User: How does this nanobody sit on its target, the quinol monooxygenase YgiN from Solirubrobacter?

Starting design: QVQLVESGGGLVQPGGSLRLSCAASGFSFNPYDMNWYRQVPGQGLEWVTSIDDGGSTAYADSVKGRFTVSRDNPKSTVSLQMNSLKPEDTGVYYCMATETEEFEIYHWGQGTQVTVSS

Target: MAYDPPVPESVLAITRIHGLAGRRDELRALMQATERAVAQEAGCRTYRFAAMLDDPDEYVHVQEWADEAAWVAHQRSTAFRDYQQALFDLLARPSDMEVHRGATRSRPEPSGLPDPRALD

Here is the predicted structure of the unmutated complex.
């Protein structure tokens, strides 16, 4: 045990999703069900959909996985296949995904929360 | 960089034929499943046909007997021969590659317009 291997690199995938206006409730229900199903998958750090402020049928999907293996396992899961199978009927056009590997993750101290003792 | 570029769309009369092509670059083509989807504005993406890495094909009922998908692995292309075209075949046709060996990442082309009208 003479070496300390590198920490596995996280995977961050960001997808723009273009929903059909007439199918909004169906698409949002599908997204919510998918978030619940995926939240329990090993290595899932973030799996969330958000609607854009200026267009309720445009969404960003943010997913972060502990490593490549976790992301690969998710993509082969029943939850993901069920989501994909239902999704295509609800889209105005194909989704756009970008994948980031090797990003360093950190959680800075929250700013703007003053220590009450420091403010006296 | 993975790229898929569709071509061969156009305006054609009912009963006519078109041949669409999808040129792939930036990845090892052979292990991918290749798919065609189509879309009418205001409707969802409709699966049309697929061809797996071994050449096995599947077709939507609406196009069986009229459309033929094929692939040329040395040229990294997939083609869709569309015969006996109908107005309901009008739409934007997208080529889509599915990487099934390591992950199910979808790569989409930009689409090519097919219009069937007199």
């Amino acid at each position: 045990m003479a070496y300390d291997p590198p920490v596995p690199e996280s995977v961050l995938a960001i997808t723009r999703i273009h929903g059909l206006a007439g199918r909004r409730d169906e698409l949002r229900a599908l997204m919510q069900a998918t978030e619940r199903a995926v939240a329990q998958e090993a290595g899932c750090r973030t799996y969330r959909f958000a609607a854009m402020l200026d267009d309720p049928d445009e969404y960003v999907h943010v997913q972060e996985w502990a490593d490549e293996a976790a992301w690969v396992a998710h993509q082969r899961s029943t939850a993901f296949r069920d989501y994909q199978q239902a999704l295509f009927d609800l889209l105005a056009r194909p989704s756009d995904m970008e994948v980031h590997r090797g990003a360093t993750r950190s959680r800075p101290e929250p700013s703007g929360l003053p220590d009450p003792r420091a403010l006296d | 960089q993975v790229q898929l570029v569709e071509s061969g769309g156009g305006l054609v009369q009912p009963g006519g034929s078109l041949r669409l092509s999808c040129a792939a670059s930036g990845f090892s083509f052979n292990p991918y499943d290749m798919n065609w989807y189509r879309q009418v504005p205001g409707q969802g993406l409709e699966w049309v046909t697929s061809i797996d890495d071994g050449g096995s094909t599947a077709y939507a009922d609406s196009v069986k007997g009229r459309f033929t998908v094929s692939r040329d692995n040395p040229k990294s292309t997939v083609s869709l021969q569309m015969n006996s075209l109908k107005p309901e075949d009008t739409g934007v046709y997208y080529c889509m590659a599915t990487e099934t060996e390591e992950f199910e990442i979808y790569h989409w082309g930009q689409g090519t317009q097919v219009t069937v009208s007199s």

Expert: All structures and outcomes here are computed predictions about the interface, not measurements. Numbering is sequential along each chain, not by an antibody scheme.

The binder uses its framework and CDR3 loop. Framework residues Y37, L45, Y94 and W108 together cover a hydrophobic patch of target F88, L91 and P94. Binder L45 also makes a backbone-to-backbone hydrogen bond with target F88, and binder Q39 hydrogen-bonds to the backbone of target L91 and A92. In CDR3, E102, F103, E104 and Y106 meet a helical surface of the target.

User: I'm tempted to skip F103N. Would I miss a better binder?

Expert: Binder F103 rests against target V72 and Q75. You can skip this mutation, as predicted binding falls sharply. The design has no reliable pose, possibly because a small amide cannot replace the ring's nonpolar contact.

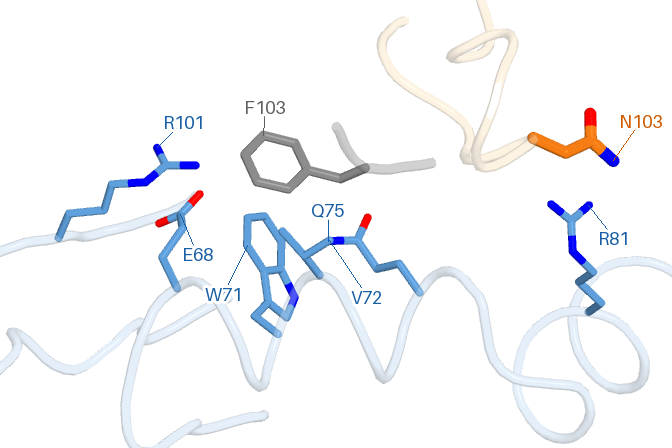
F103N is overlaid on the starting pose near target V72 and Q75, with the old side chain gray, the new one orange and target residues blue. Each close-up shows one of several predicted models, with close polar atoms joined by dashes; the text follows the consensus of the predictions, so the two can differ.

User: Does F103H, which keeps a ring beside target V72 and Q75, gain or lose affinity?

Expert: It loses a great deal of predicted affinity and cannot be placed with confidence. Histidine may be too polar here, despite its ring.

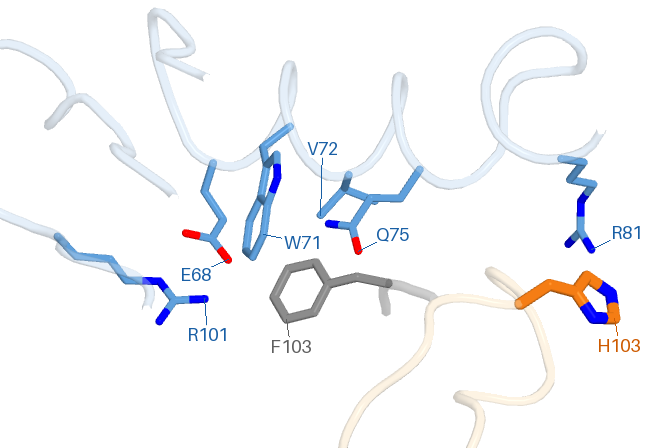
F103H is overlaid on the starting pose near target V72 and Q75.

User: Tell me whether Y106E affects binding.

Expert: Binder Y106 lies against target Q84 and hydrogen-bonds to it. The mutation seems to matter: modelled binding weakens greatly. No dependable pose emerges, perhaps because glutamate trades a broad contact surface for a charge that is costly to bury.

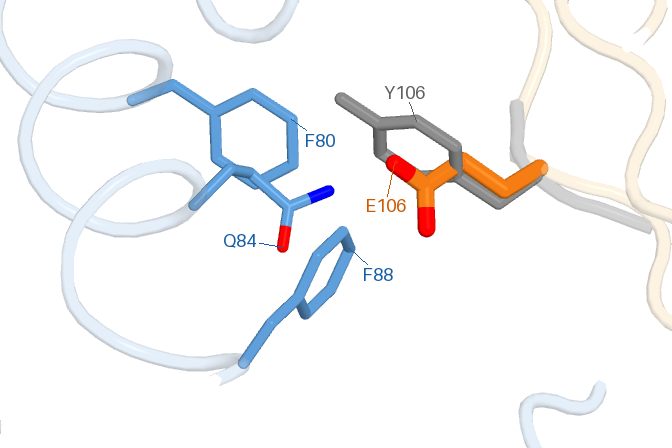
Y106E is overlaid on the starting pose near target F80, Q84 and F88.

User: Is binding impaired by E104K?

Expert: Binder E104 forms a salt bridge with target R81, and predicted binding is badly impaired by the swap. The pose is uncertain, but reversing the charge plausibly turns attraction into repulsion.

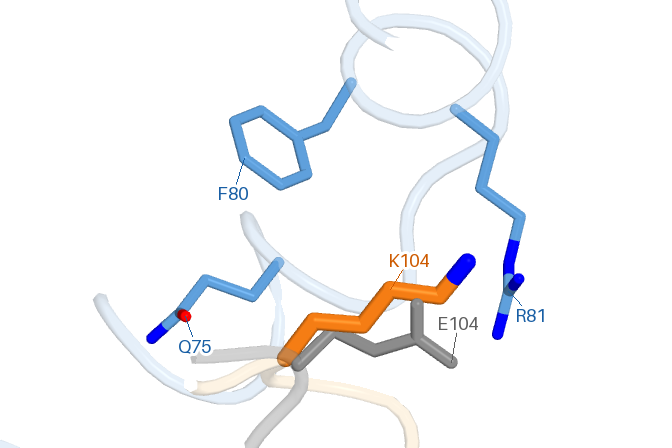
E104K is overlaid on the starting pose near target Q75, F80 and R81.

User: Y106N puts a neutral amide at the contact with target Q84. Can I drop it?

Expert: Yes, computed binding declines steeply. The design finds no convincing pose, which suggests that charge alone does not explain the loss with glutamate.

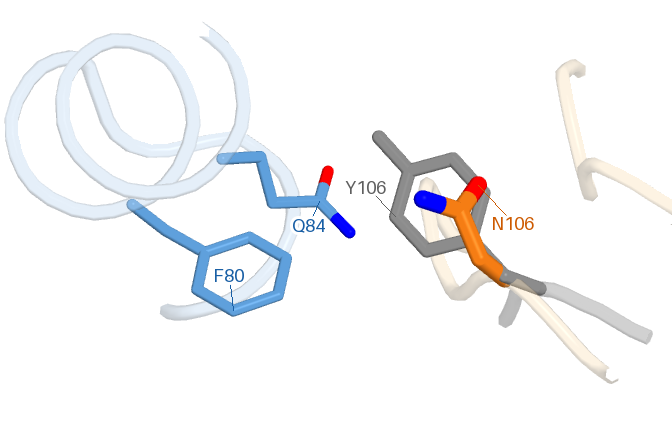
Y106N is shown with target F80 and Q84.

User: Does Y106L, a hydrophobic side chain at that same contact, raise or lower affinity?

Expert: It lowers expected affinity by a wide margin, leaving the placement unresolved. Hydrophobicity alone apparently cannot stand in for tyrosine's ring and hydrogen bond in this loop.

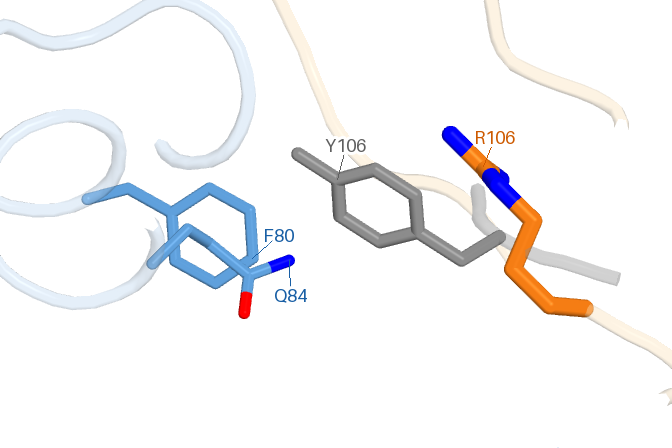
Y106R is overlaid on the starting pose near target F80 and Q84.

User: And Y106R, which puts arginine against target Q84: does it affect binding?

Expert: It seems to: predicted binding weakens, though less severely. Arginine's long, flat-ended side chain might partly mimic tyrosine, but there is no trustworthy pose to confirm that.

User: Is binding impaired by E102D with F103R?

Expert: Binder E102 has a backbone hydrogen bond to target R76, next to the F103 contact with target V72 and Q75. Modelled binding is heavily impaired, and the pose is unclear. A charge beside valine may be unfavorable, but the two mutations cannot be separated.

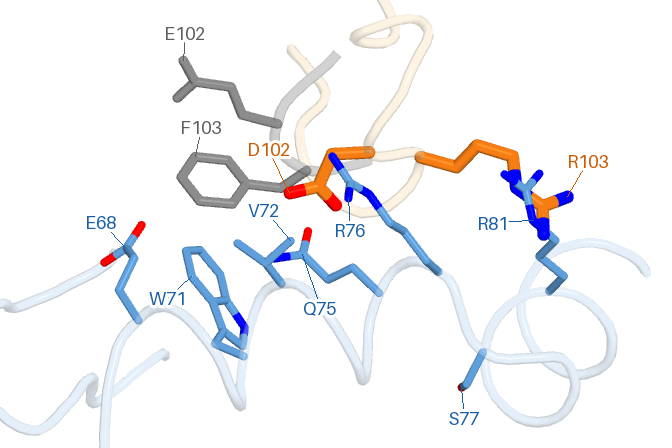
E102D and F103R are overlaid on the starting pose near target V72, Q75 and R76.

User: F103P with Y106E alters the contacts with target V72, Q75 and Q84. Would dropping it cost me anything?

Expert: No, predicted binding is far weaker, with no settled pose. Y106E alone causes a similar loss, so this says little about proline.

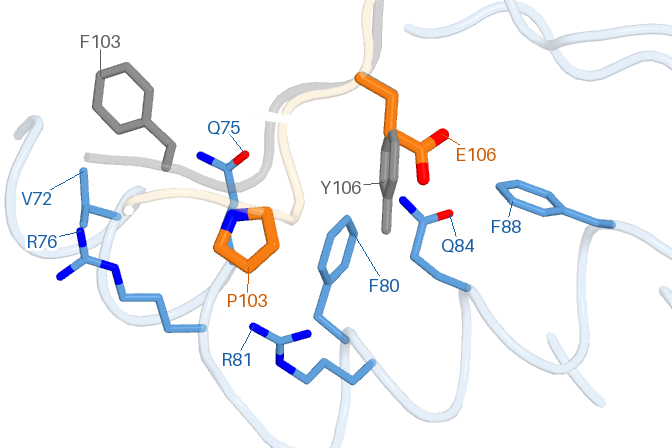
F103P and Y106E are overlaid on the starting pose near target V72, Q75 and Q84.

User: Does F103Q, replacing the ring on target V72 and Q75 with a longer amide, gain or lose affinity?

Expert: It loses much of its computed affinity and has no reliable placement. Like the other polar replacements, it probably cannot supply the nonpolar contact.

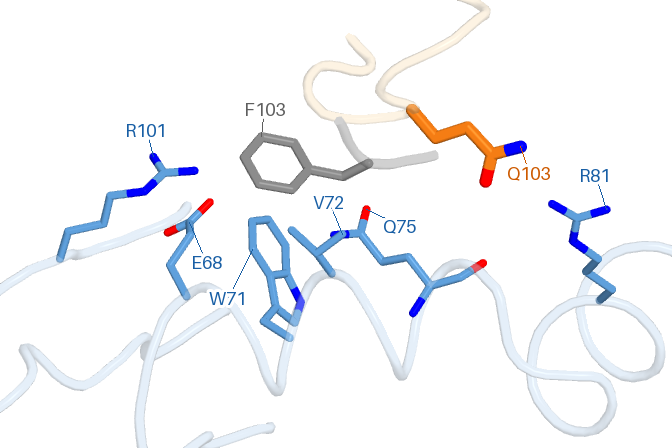
F103Q is shown with target W71, V72 and Q75.

User: Returning to Y106L beside target Q84, does its effect on binding change the current lead?

Expert: No. Predicted binding is far weaker and no contacts can be assigned, so the starting design remains the current lead.

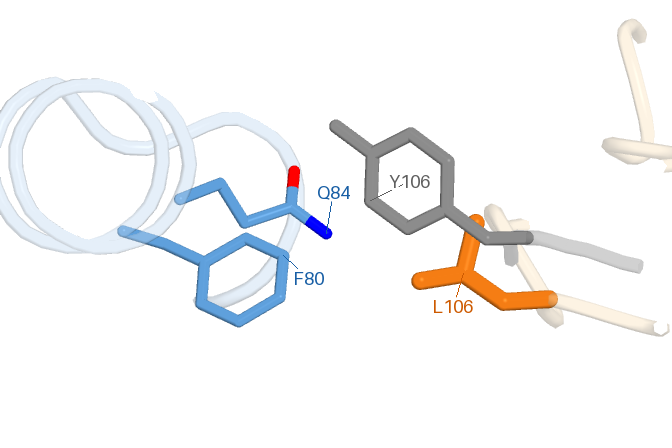
Y106L is shown with target F80 and Q84.

User: Tell me whether E101Y with F103P affects binding.

Expert: Binder E101 only grazes target R76, while F103 sits on target V72 and Q75. Predicted binding improves, making this design the current lead.

Binder Y101 brushes target V72, and P103 rests on target Q75. Binder E104 gains packing against target Q75 and F80, while E102 loses its backbone bond to target R76. Proline restricts the backbone and may reshape the loop, though neither mutation can be credited alone.

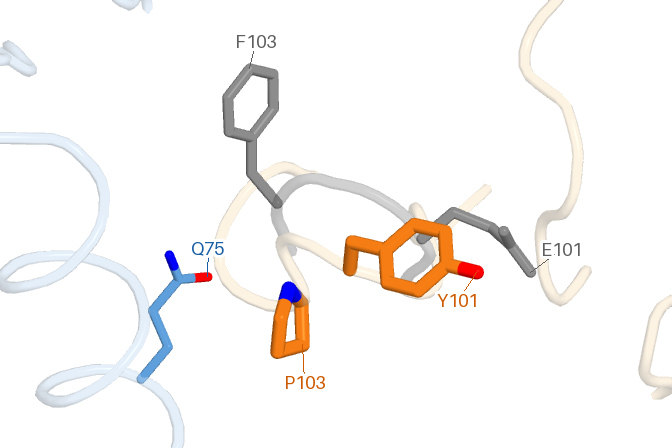
E101Y and F103P are shown near target Q75, with the earlier binder overlaid on the new pose.

User: Is binding impaired by adding E102M?

Expert: In the current lead, binder E102 forms a salt bridge with target R101 but also lies near the like charge of target E68. Modelled binding is enhanced, and the mutation is carried forward.

Binder M102 packs against target W71, V72 and Q75, and P103 now reaches target F80. Binder Y106 loses its hold on target Q84. Burying a flexible nonpolar side chain and removing the repulsion probably outweigh the lost salt bridge.

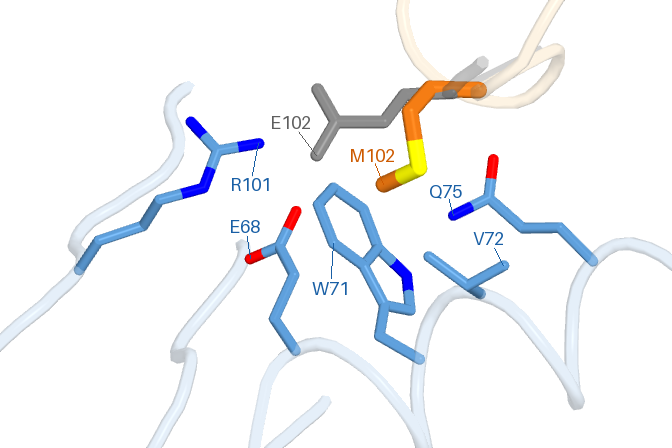
E102M is shown with target E68, W71, V72, Q75 and R101.

User: I'm tempted to drop the reversion Y101E. Would I miss a better binder?

Expert: Binder Y101 now only skims target R76. You would not: predicted binding is about the same, and the current lead stays. The glutamate makes no lasting contact, so tyrosine seems to contribute little in this background.

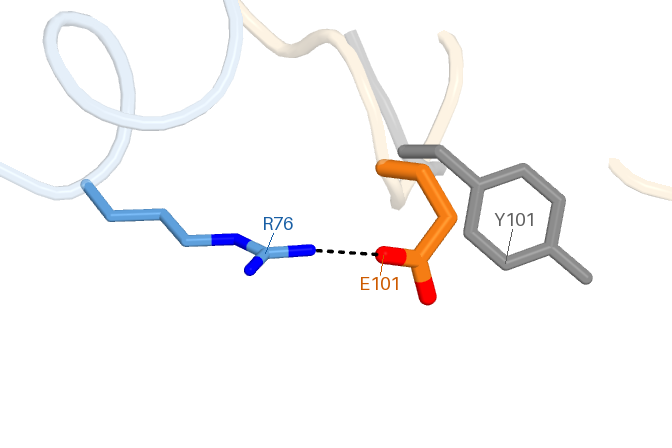
Y101E is shown with target R76.

User: Does Y106S gain or lose affinity against the current lead?

Expert: Binder Y106 now leans on target F88. Expected affinity hardly moves, so the mutation is not kept. Serine has no steady contact, suggesting that the altered loop no longer depends on this tyrosine.

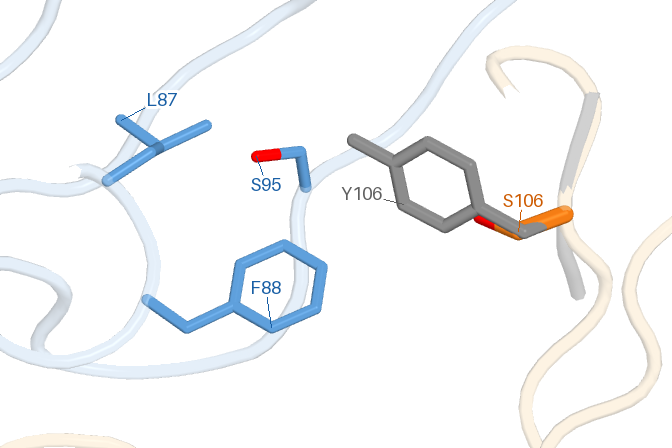
Y106S is shown with target L87, F88 and S95.

User: Does Y101M, at that glancing contact with target R76, affect binding?

Expert: It doesn't appear to in the predictions, and the current lead is unchanged. Methionine touches target R76 just as lightly, consistent with a position at the edge of the interface.

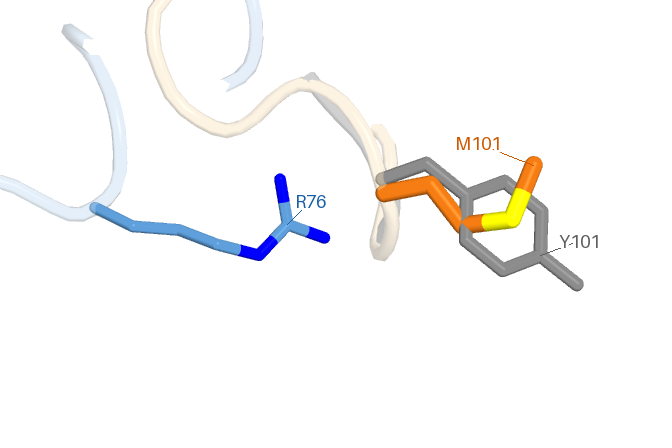
Y101M is shown with target R76.

User: Is binding impaired by Y106Q, which takes the ring off target F88?

Expert: Not at all. Predicted binding improves, and this becomes the current lead. Binder Q106 only brushes target Q84 and F88, and binder M96 loses its packing on target F88. These contacts do not explain the gain.

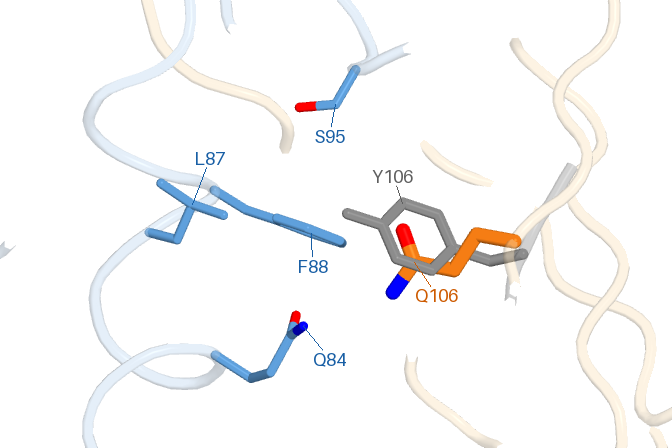
Y106Q is shown with target Q84, L87, F88 and S95.

User: Would I miss anything by dropping P103G with Q106N?

Expert: Binder P103 sits against target Q75 and F80, while Q106 lightly touches target Q84 and F88. You can drop the pair, as computed binding declines sharply.

Binder G103 merely grazes target Q75 and R76, and N106 keeps glutamine's faint contacts. Binder M102 loses its packing on target W71 and Q75, and E104 loses a hydrogen bond to target Q63. Glycine may loosen the loop and unseat its neighbors, although the asparagine could also contribute.

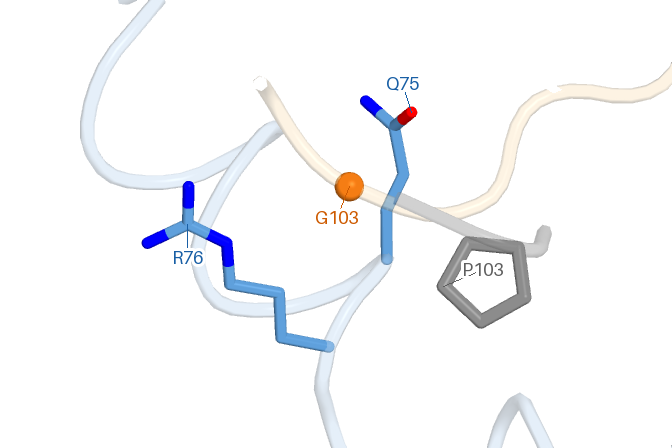
P103G is shown near target Q75 and R76, with the earlier binder overlaid on the new pose.

User: Which design is best overall?

Expert: The one carrying E101Y, E102M, F103P and Y106Q. It is predicted to bind far better than the start, with a confidently modelled interface.

Final design: QVQLVESGGGLVQPGGSLRLSCAASGFSFNPYDMNWYRQVPGQGLEWVTSIDDGGSTAYADSVKGRFTVSRDNPKSTVSLQMNSLKPEDTGVYYCMATETYMPEIQHWGQGTQVTVSS

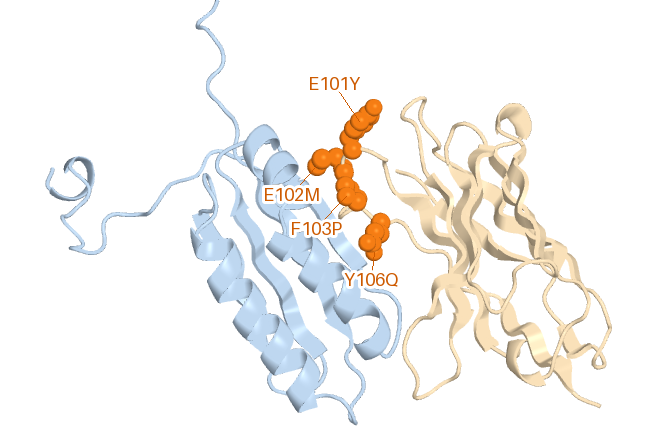
The final complex shows the target in pale blue and the binder in pale orange, with side chains that differ from the start as orange spheres.

User: What does this target want from a binder?

Expert: The predictions favor two areas of contact. In the framework, binder Y37, L45, Y94 and W108 cover the hydrophobic patch around target F88 and P94, while binder Q39 and L45 hydrogen-bond to the target backbone. No mutation tests these, so their importance is inferred from the structures.

In CDR3, the predictions favor nonpolar methionine at 102, against target W71, V72 and Q75, and rigid proline at 103, against target Q75 and F80. Binder E104 hydrogen-bonds to target Q63 and W71, makes a backbone bond with target Q75, and packs against target Q75, F80 and M97. Binder I105 adds packing on target W71.

Binder position 101 accepts tyrosine, glutamate or methionine. Position 106 depends on context: every replacement tried in the starting loop lowers predicted binding, but with M102 and P103 present, serine is tolerated and glutamine is favored. The predictions argue against polar side chains at 103 and lysine at 104, both tried in the starting loop, and, less certainly, against arginine or glycine at 103.